An exposed β-strand edge, nonpolar side chains and a neighboring arginine pose a mixed chemical problem: a binder has to pair with backbone, cover greasy surface and accommodate a charge within one site. Here that site belonged to NirD, the small subunit of a bacterial nitrite reductase, and the binder was a 65-residue miniprotein. All structures were modeled, and every verdict on binding was a prediction drawn from them, not a measurement.

Target sequence: MIQTIVPTQSNCETIQWISICTLEDIYPNTGVCAWVNGEQIAIFRVVGREDETNRNAINNNQVYAISNYDPFSQAYVLSRGLVGDRNGVLKVASPIYKQNFCLATGRCLDDETVSLPVFPVRVVDGQVEVGFASAA

Starting binder, the initial lead: GYPYIGMTLKEFLKALEEEGMEYKLEEKKEFIEIFIRDPKGKYYAALYDKEEDKIEAMSREIIVN

Computed backbone of the complex, before any changes:
Amino acid sequence: MIQTIVPTQSNCETIQWISICTLEDIYPNTGVCAWVNGEQIAIFRVVGREDETNRNAINNNQVYAISNYDPFSQAYVLSRGLVGDRNGVLKVASPIYKQNFCLATGRCLDDETVSLPVFPVRVVDGQVEVGFASAA
Amino acid sequence: GYPYIGMTLKEFLKALEEEGMEYKLEEKKEFIEIFIRDPKGKYYAALYDKEEDKIEAMSREIIVN
């Protein structure tokens, strides 16, 4: 049995959290694009779906942050994609050529050689925050 | 959730103009991106599928300083 689960838990002391929007600014099961810290980050709000790739997720307001860049279409469009799941893996389908990216890991479900950056993201007092590594 | 999905480009731009939206089009090979600012200062982007003549997708854009 080969199973590697590498969820990166960010160290709070090394992460700078930037407030993006309120949770209610993101329609359930859709995304928004945040232009922040020189990045375009697609942030998704998932409601009413289980995320089997994240064993800690037992809440109704799961948020995920991945790069907005779709390498297949070479366009920054993933925030406009269709949120869903494939066998319990939460994903977004690009609106251009429909490749699917795992929301928790950024891995393309249709091409194992492709992966997107993922970003720390959390909800604190109704605010969606994205984490960035800080120089120490 | 956006009421514009499925509109033709002509219908979409007319609706934006009637609602007081500002917009800018950026043409790509197979689609047009439409960047939108509403009267309240909120930003959006839409994708227009040139082959199907329809608005395919839309999302909010949030700019953080």
């Amino acid at each position: 049995m080969i199973q590697t689960i590498v969820p990166t838990q960010s160290n709070c002391e090394t992460i700078q959290w930037i407030s993006i929007c309120t949770l209610e600014d993101i329609y359930p099961n859709t995304g928004v694009c945040a232009w922040v810290n020189g990045e375009q980050i697609a942030i998704f709000r998932v409601v009413g779906r289980e995320d089997e790739t994240n064993r800690n997720a037992i809440n109704n307001n799961q948020v995920y942050a991945i790069s907005n860049y779709d390498p297949f279409s070479q366009a920054y469009v993933l925030s406009r994609g269709l949120v869903g799941d494939r066998n319990g893996v939460l994903k977004v389908a690009s609106p251009i050529y429909k490749q699917n990216f795992c929301l928790a890991t950024g891995r393309c479900l249709d091409d194992e050689t492709v992966s997107l950056p993922v970003f720390p993201v959390r909800v604190v007092d109704g605010q969606v925050e994205v984490g960035f590594a800080s120089a120490a | 959730g956006y009421p514009y999905i499925g509109m033709t480009l002509k219908e979409f731009l007319k609706a934006l103009e009637e609602e007081g939206m500002e917009y800018k089009l950026e043409e790509k090979k197979e689609f047009i991106e439409i960047f939108i600012r509403d009267p309240k200062g909120k930003y959006y982007a839409a994708l227009y599928d040139k082959e199907e003549d329809k608005i395919e997708a839309m999302s909010r854009e949030i700019i953080v300083n």

The first variant combined A45Q and R60F. Binder A45, in strand 3, rested against target R80, while R60, in strand 4, formed a salt bridge with target D25, touched V32 and paired with the C33 backbone. The predicted effect was strongly negative. No reliable binding pose emerged, leaving the cause unresolved.

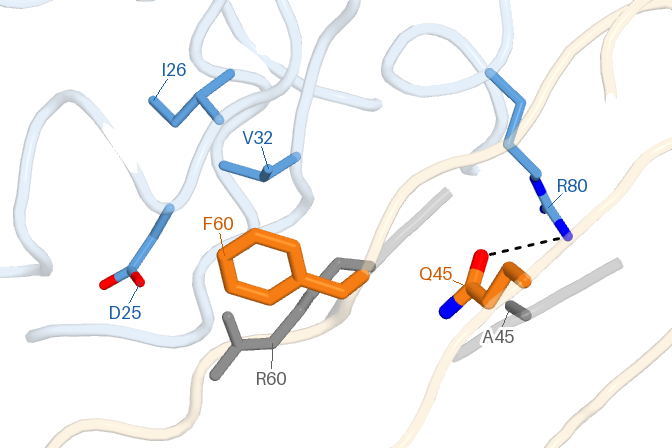
R60F and A45Q near target D25, V32 and R80, with old side chains gray, new ones orange and target residues blue. Dashes in these pictures mark polar contacts in a single prediction; the text counts only contacts that most of the models share.

E56N and A57E altered strand 4, where E56 formed a salt bridge with target K98 and A57 touched target R80. This variant came out far behind in the prediction. N56 lost steady contact and E57 lay against R80 without a salt bridge, so the new charge may have been poorly compensated.

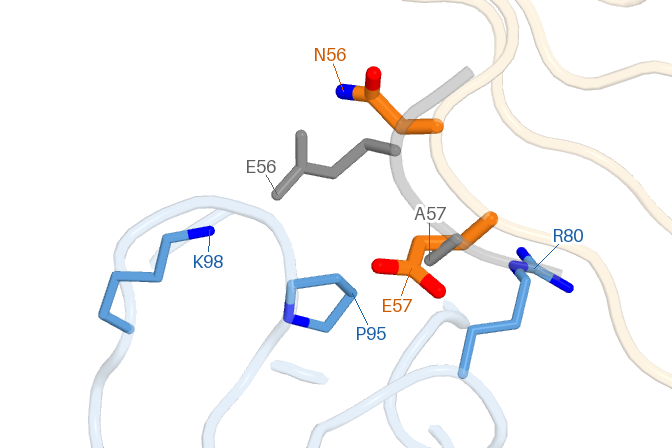
A57E and E56N beside target R80, P95 and K98.

E30Q and E61S changed a loop glutamate that hydrogen-bonded to target Y97 and a strand 4 glutamate that touched target C33 and hydrogen-bonded to W35. The pair underperformed badly in silico. Q30 kept its contacts, but S61 only grazed C33, suggesting that serine was too short to reach W35.

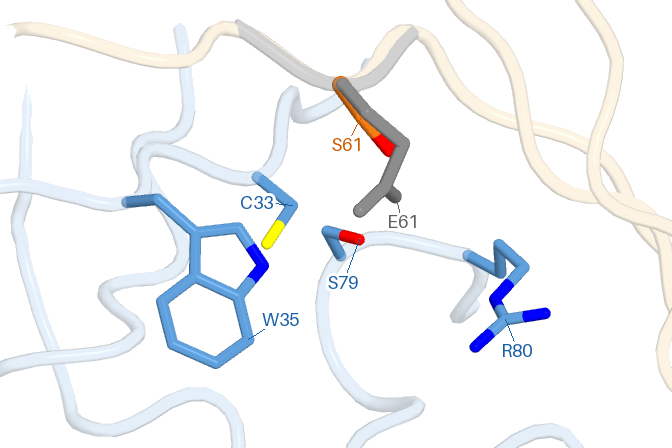
E61S with target C33 and W35.

R37K, in strand 2, replaced a residue with no persistent target contact, and M58F, in strand 4, one that merely brushed target R80. Together they were predicted to be highly damaging. The contacts were essentially unchanged and did not explain why.

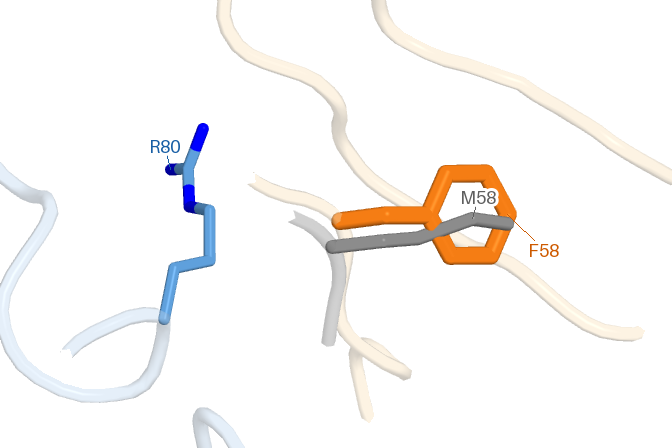
M58F next to target R80.

E33G, in strand 2, and E56D replaced the salt-bridge partners of target R80 and K98, respectively. The predicted effect was negative. Both bridges disappeared, a plausible cause, and glycine may also have loosened its strand.

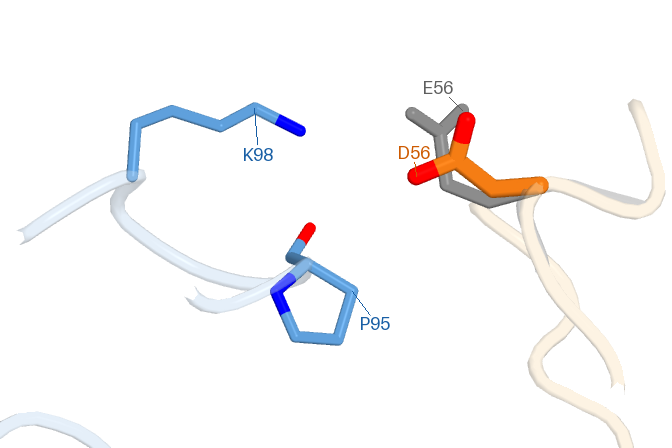
E56D near target P95 and K98.

E61D shortened the partner of target W35, while I62L reshaped a strand 4 side chain lying on target I20, C21 and V32. The variant was predicted to impair binding severely. D61 traded its contacts for a salt bridge with target R80, L62 lost I20, and binder I63 left W35. Poorer coverage of the target's strand edge probably outweighed the new charge pair.

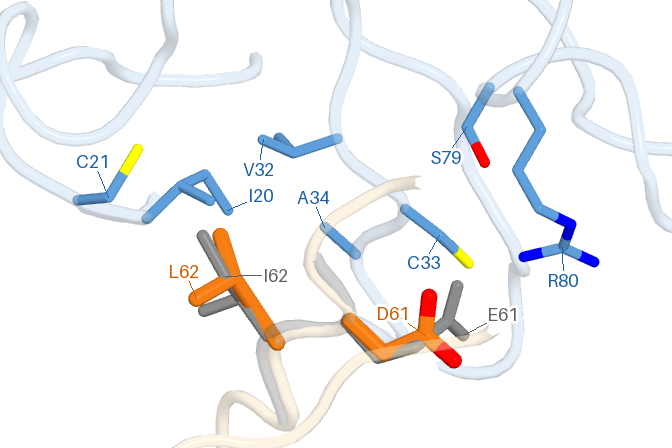
I62L and E61D among target I20, C21, V32, C33 and R80.

E33D shortened the acid paired with target R80, and S59D put a charge on a strand 4 residue that hydrogen-bonded to target S79 and touched R80. This variant came out ahead in the prediction and became the current lead. D33 kept the salt bridge, D59 retained the S79 bond and added one to the target's C33 backbone, and binder A46 gained a backbone hydrogen bond to R80. The richer polar network may have offset binder L47 losing contact with target V77 and R80.

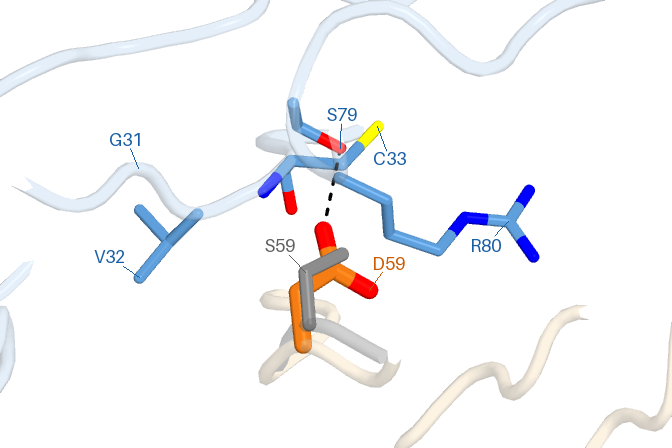
S59D with target C33, S79 and R80.

On that background came E56I and E61Q. E56 by then only skimmed target K98, while E61 still engaged target C33 and W35. The pair was predicted to be advantageous, and both mutations joined the current lead. I56 lightly touched target P95, Q61 preserved the glutamate's contacts, and binder D59 exchanged its C33 bond for a salt bridge with R80. Removing nearby acids perhaps favored that pairing.

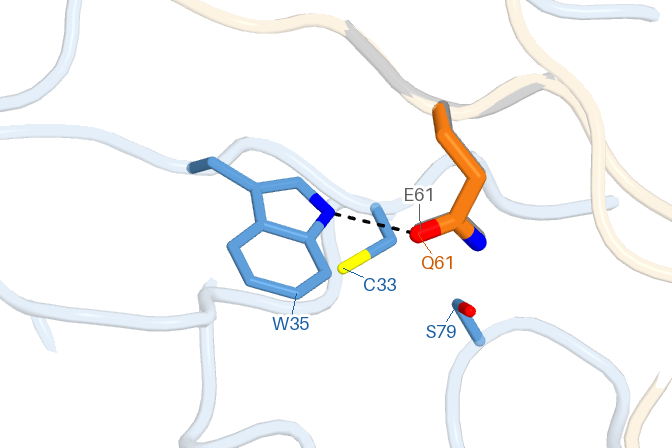
E61Q beside target C33, W35 and S79.

E30N and F31L changed the loop partner of target Y97 and a strand 2 ring resting on target A75 and I96. The variant underperformed the current lead in silico. N30 let go of Y97 and L31 reached only I96; either loss could have mattered.

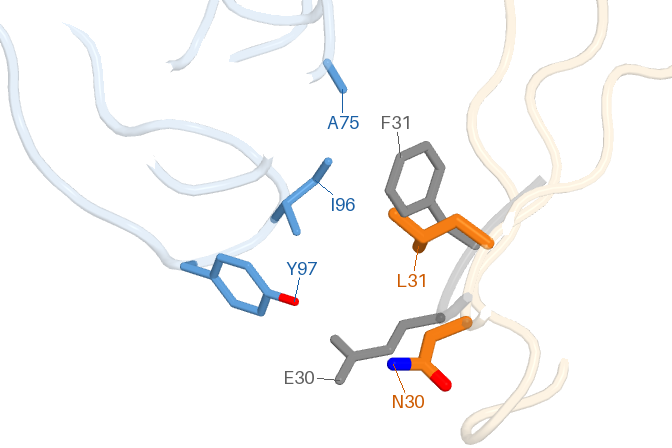
F31L and E30N near target A75, I96 and Y97.

L47F enlarged a strand 3 residue seated on target P95 and I96, and M58F again replaced the methionine at the fringe of target R80. The predicted effect was sharply negative. F47 touched target V77 instead of P95, while binder E30 and F31 lost some packing. Crowding was possible, but both variants containing M58F fared poorly, so L47F could not be singled out.

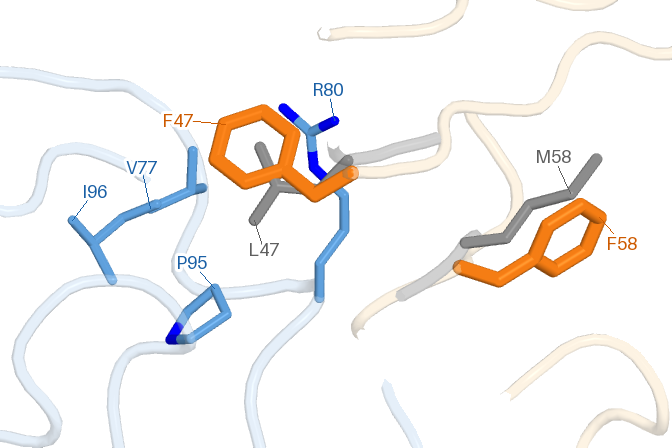
L47F and M58F with target V77, R80, P95 and I96.

D59Y and I62F put aromatic rings in place of the aspartate bonded to target S79 and R80 and the isoleucine covering target I20, C21 and V32. They came out far behind in the prediction. The complex could not be modeled with confidence, possibly because one or both rings were too bulky.

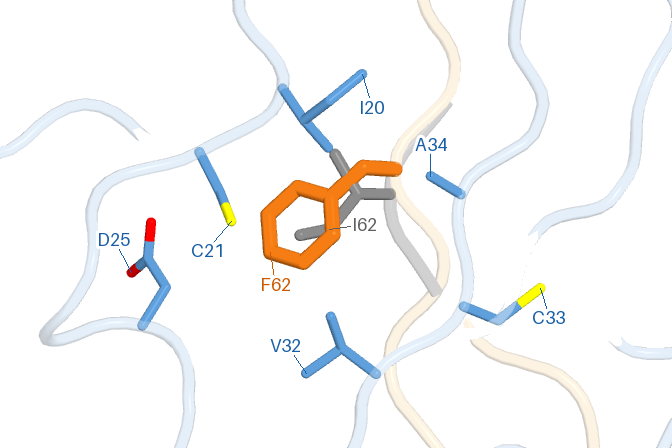
I62F among target I20, C21 and V32.

E30D shortened the partner of target Y97, and Q61E restored the acid facing target C33 and W35. The pair was predicted to be tolerated, with no clear change, and the current lead stayed. Both residues kept their hydrogen bonds, which may explain the even result.

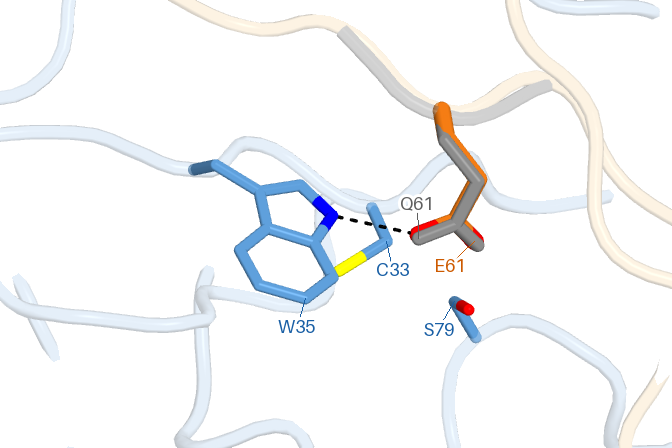
Q61E near target C33, W35 and S79.

F31R and A45E introduced charges where F31 covered target A75 and I96 and A45 just grazed target R80. The variant underperformed by a wide margin in silico. E45 gained a salt bridge to R80, but R31 lost A75, binder E30 left Y97, and the backbone bond from binder A46 disappeared. Added charge pairing apparently could not repay those losses.

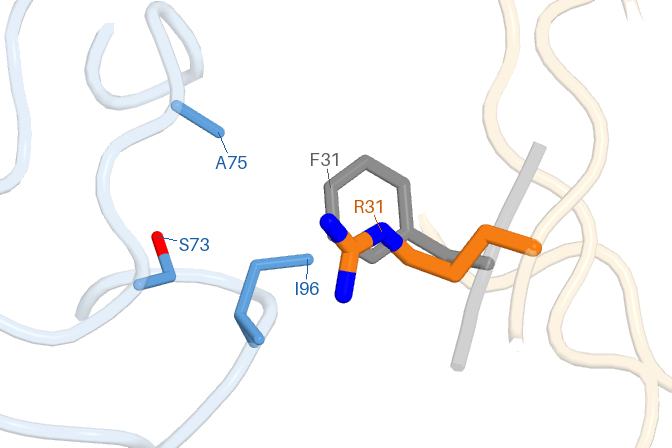
F31R beside target S73, A75 and I96.

D59W replaced the acid engaging target S79 and R80, and Q61D the amide bonded to target W35. These mutations were predicted to impair binding greatly. No trustworthy pose was found, though tryptophan's bulk and aspartate's shorter reach were both plausible causes.

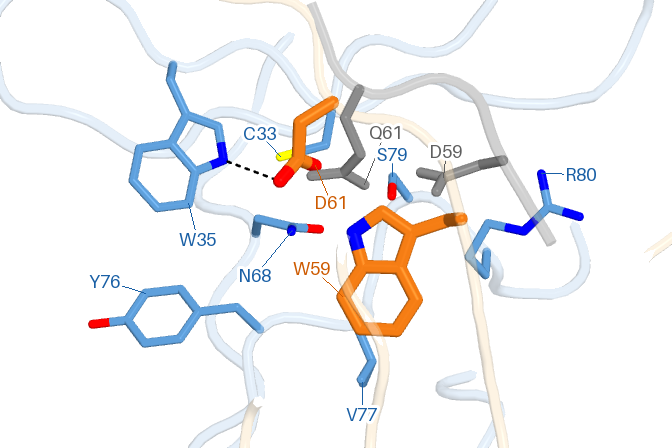
D59W and Q61D with target C33, W35, S79 and R80.

D59N and Q61W changed those same partners of S79, R80 and W35. This variant came out behind in the prediction. N59 hydrogen-bonded to target G31 and S79 but lacked the salt bridge, while W61 lay against target C33, W35 and Q40 without the W35 hydrogen bond. The new contacts seemed worth less than the old.

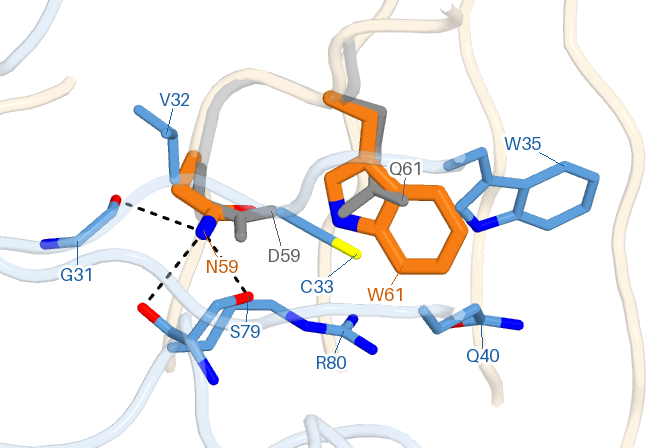
D59N and Q61W among target G31, W35, Q40, S79 and R80.

K28Y altered a loop residue with no lasting target contact, and E30D again shortened the partner of target Y97. The variant was predicted to improve binding and became the current lead. Y28 settled on target A75, D30 held Y97, binder F31 extended to target S73, and binder L47 regained R80. The earlier even result with E30D pointed toward the tyrosine's added packing, although neither mutation was tested alone.

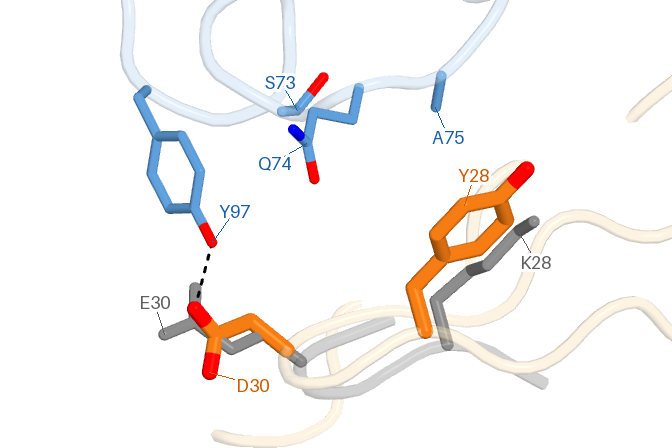
E30D and K28Y near target S73, A75 and Y97.

F31K and D59T replaced the ring spanning target S73, A75 and I96 and the aspartate bonded to target S79 and R80. The predicted effect was strongly negative. K31 retained only I96, binder D30 lost Y97, and T59 bonded to the target's G31 backbone but gave up the S79 hydrogen bond and R80 salt bridge. Both patches probably suffered.

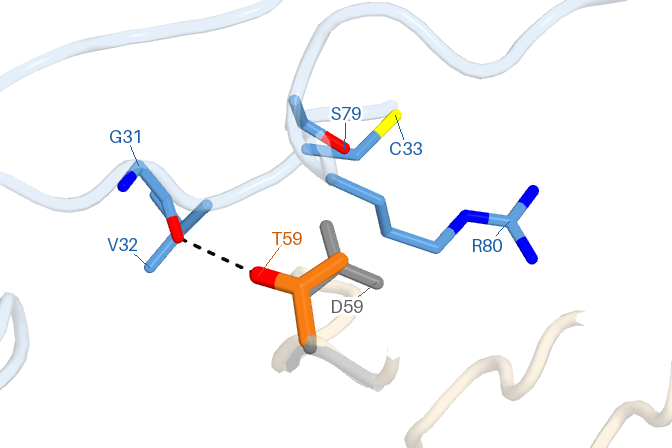
D59T with target G31, S79 and R80.

The best design overall carried K28Y, E30D, E33D, E56I, S59D and E61Q. It far outperformed the starting binder in silico, and its interface was modeled with confidence.

Final sequence: GYPYIGMTLKEFLKALEEEGMEYKLEEYKDFIDIFIRDPKGKYYAALYDKEEDKIIAMDRQIIVN

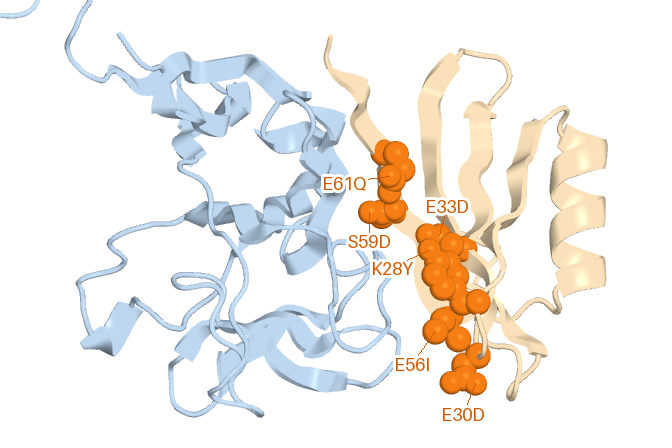
The final complex, with the target pale blue, the binder pale orange and side chains that differ from the start as orange spheres.

Against this target, the predictions favored a binder strand whose residues 60, 62 and 64 paired with the backbone of target C33 and W35, with aliphatic I62 and V64 covering the patch around target I20. They favored acids at binder 33 and 59 to engage target R80, and glutamine or glutamate at 61 to hydrogen-bond with W35. On the neighboring target loops, the preferred arrangement placed binder Y28 and F31 on A75, binder L47 on P95 and I96, and an acid at binder 30 against Y97.

The predictions disfavored variants with large rings at binder 58, 59 or 62, short side chains at 61, positive charge at 31, or larger polar residues replacing alanine at 45 and 57. Because the mutations came in pairs, these preferences remained inferences, but extra salt bridges to R80 did not rescue variants that gave up established packing and hydrogen bonds along the target's strand edge or at Y97.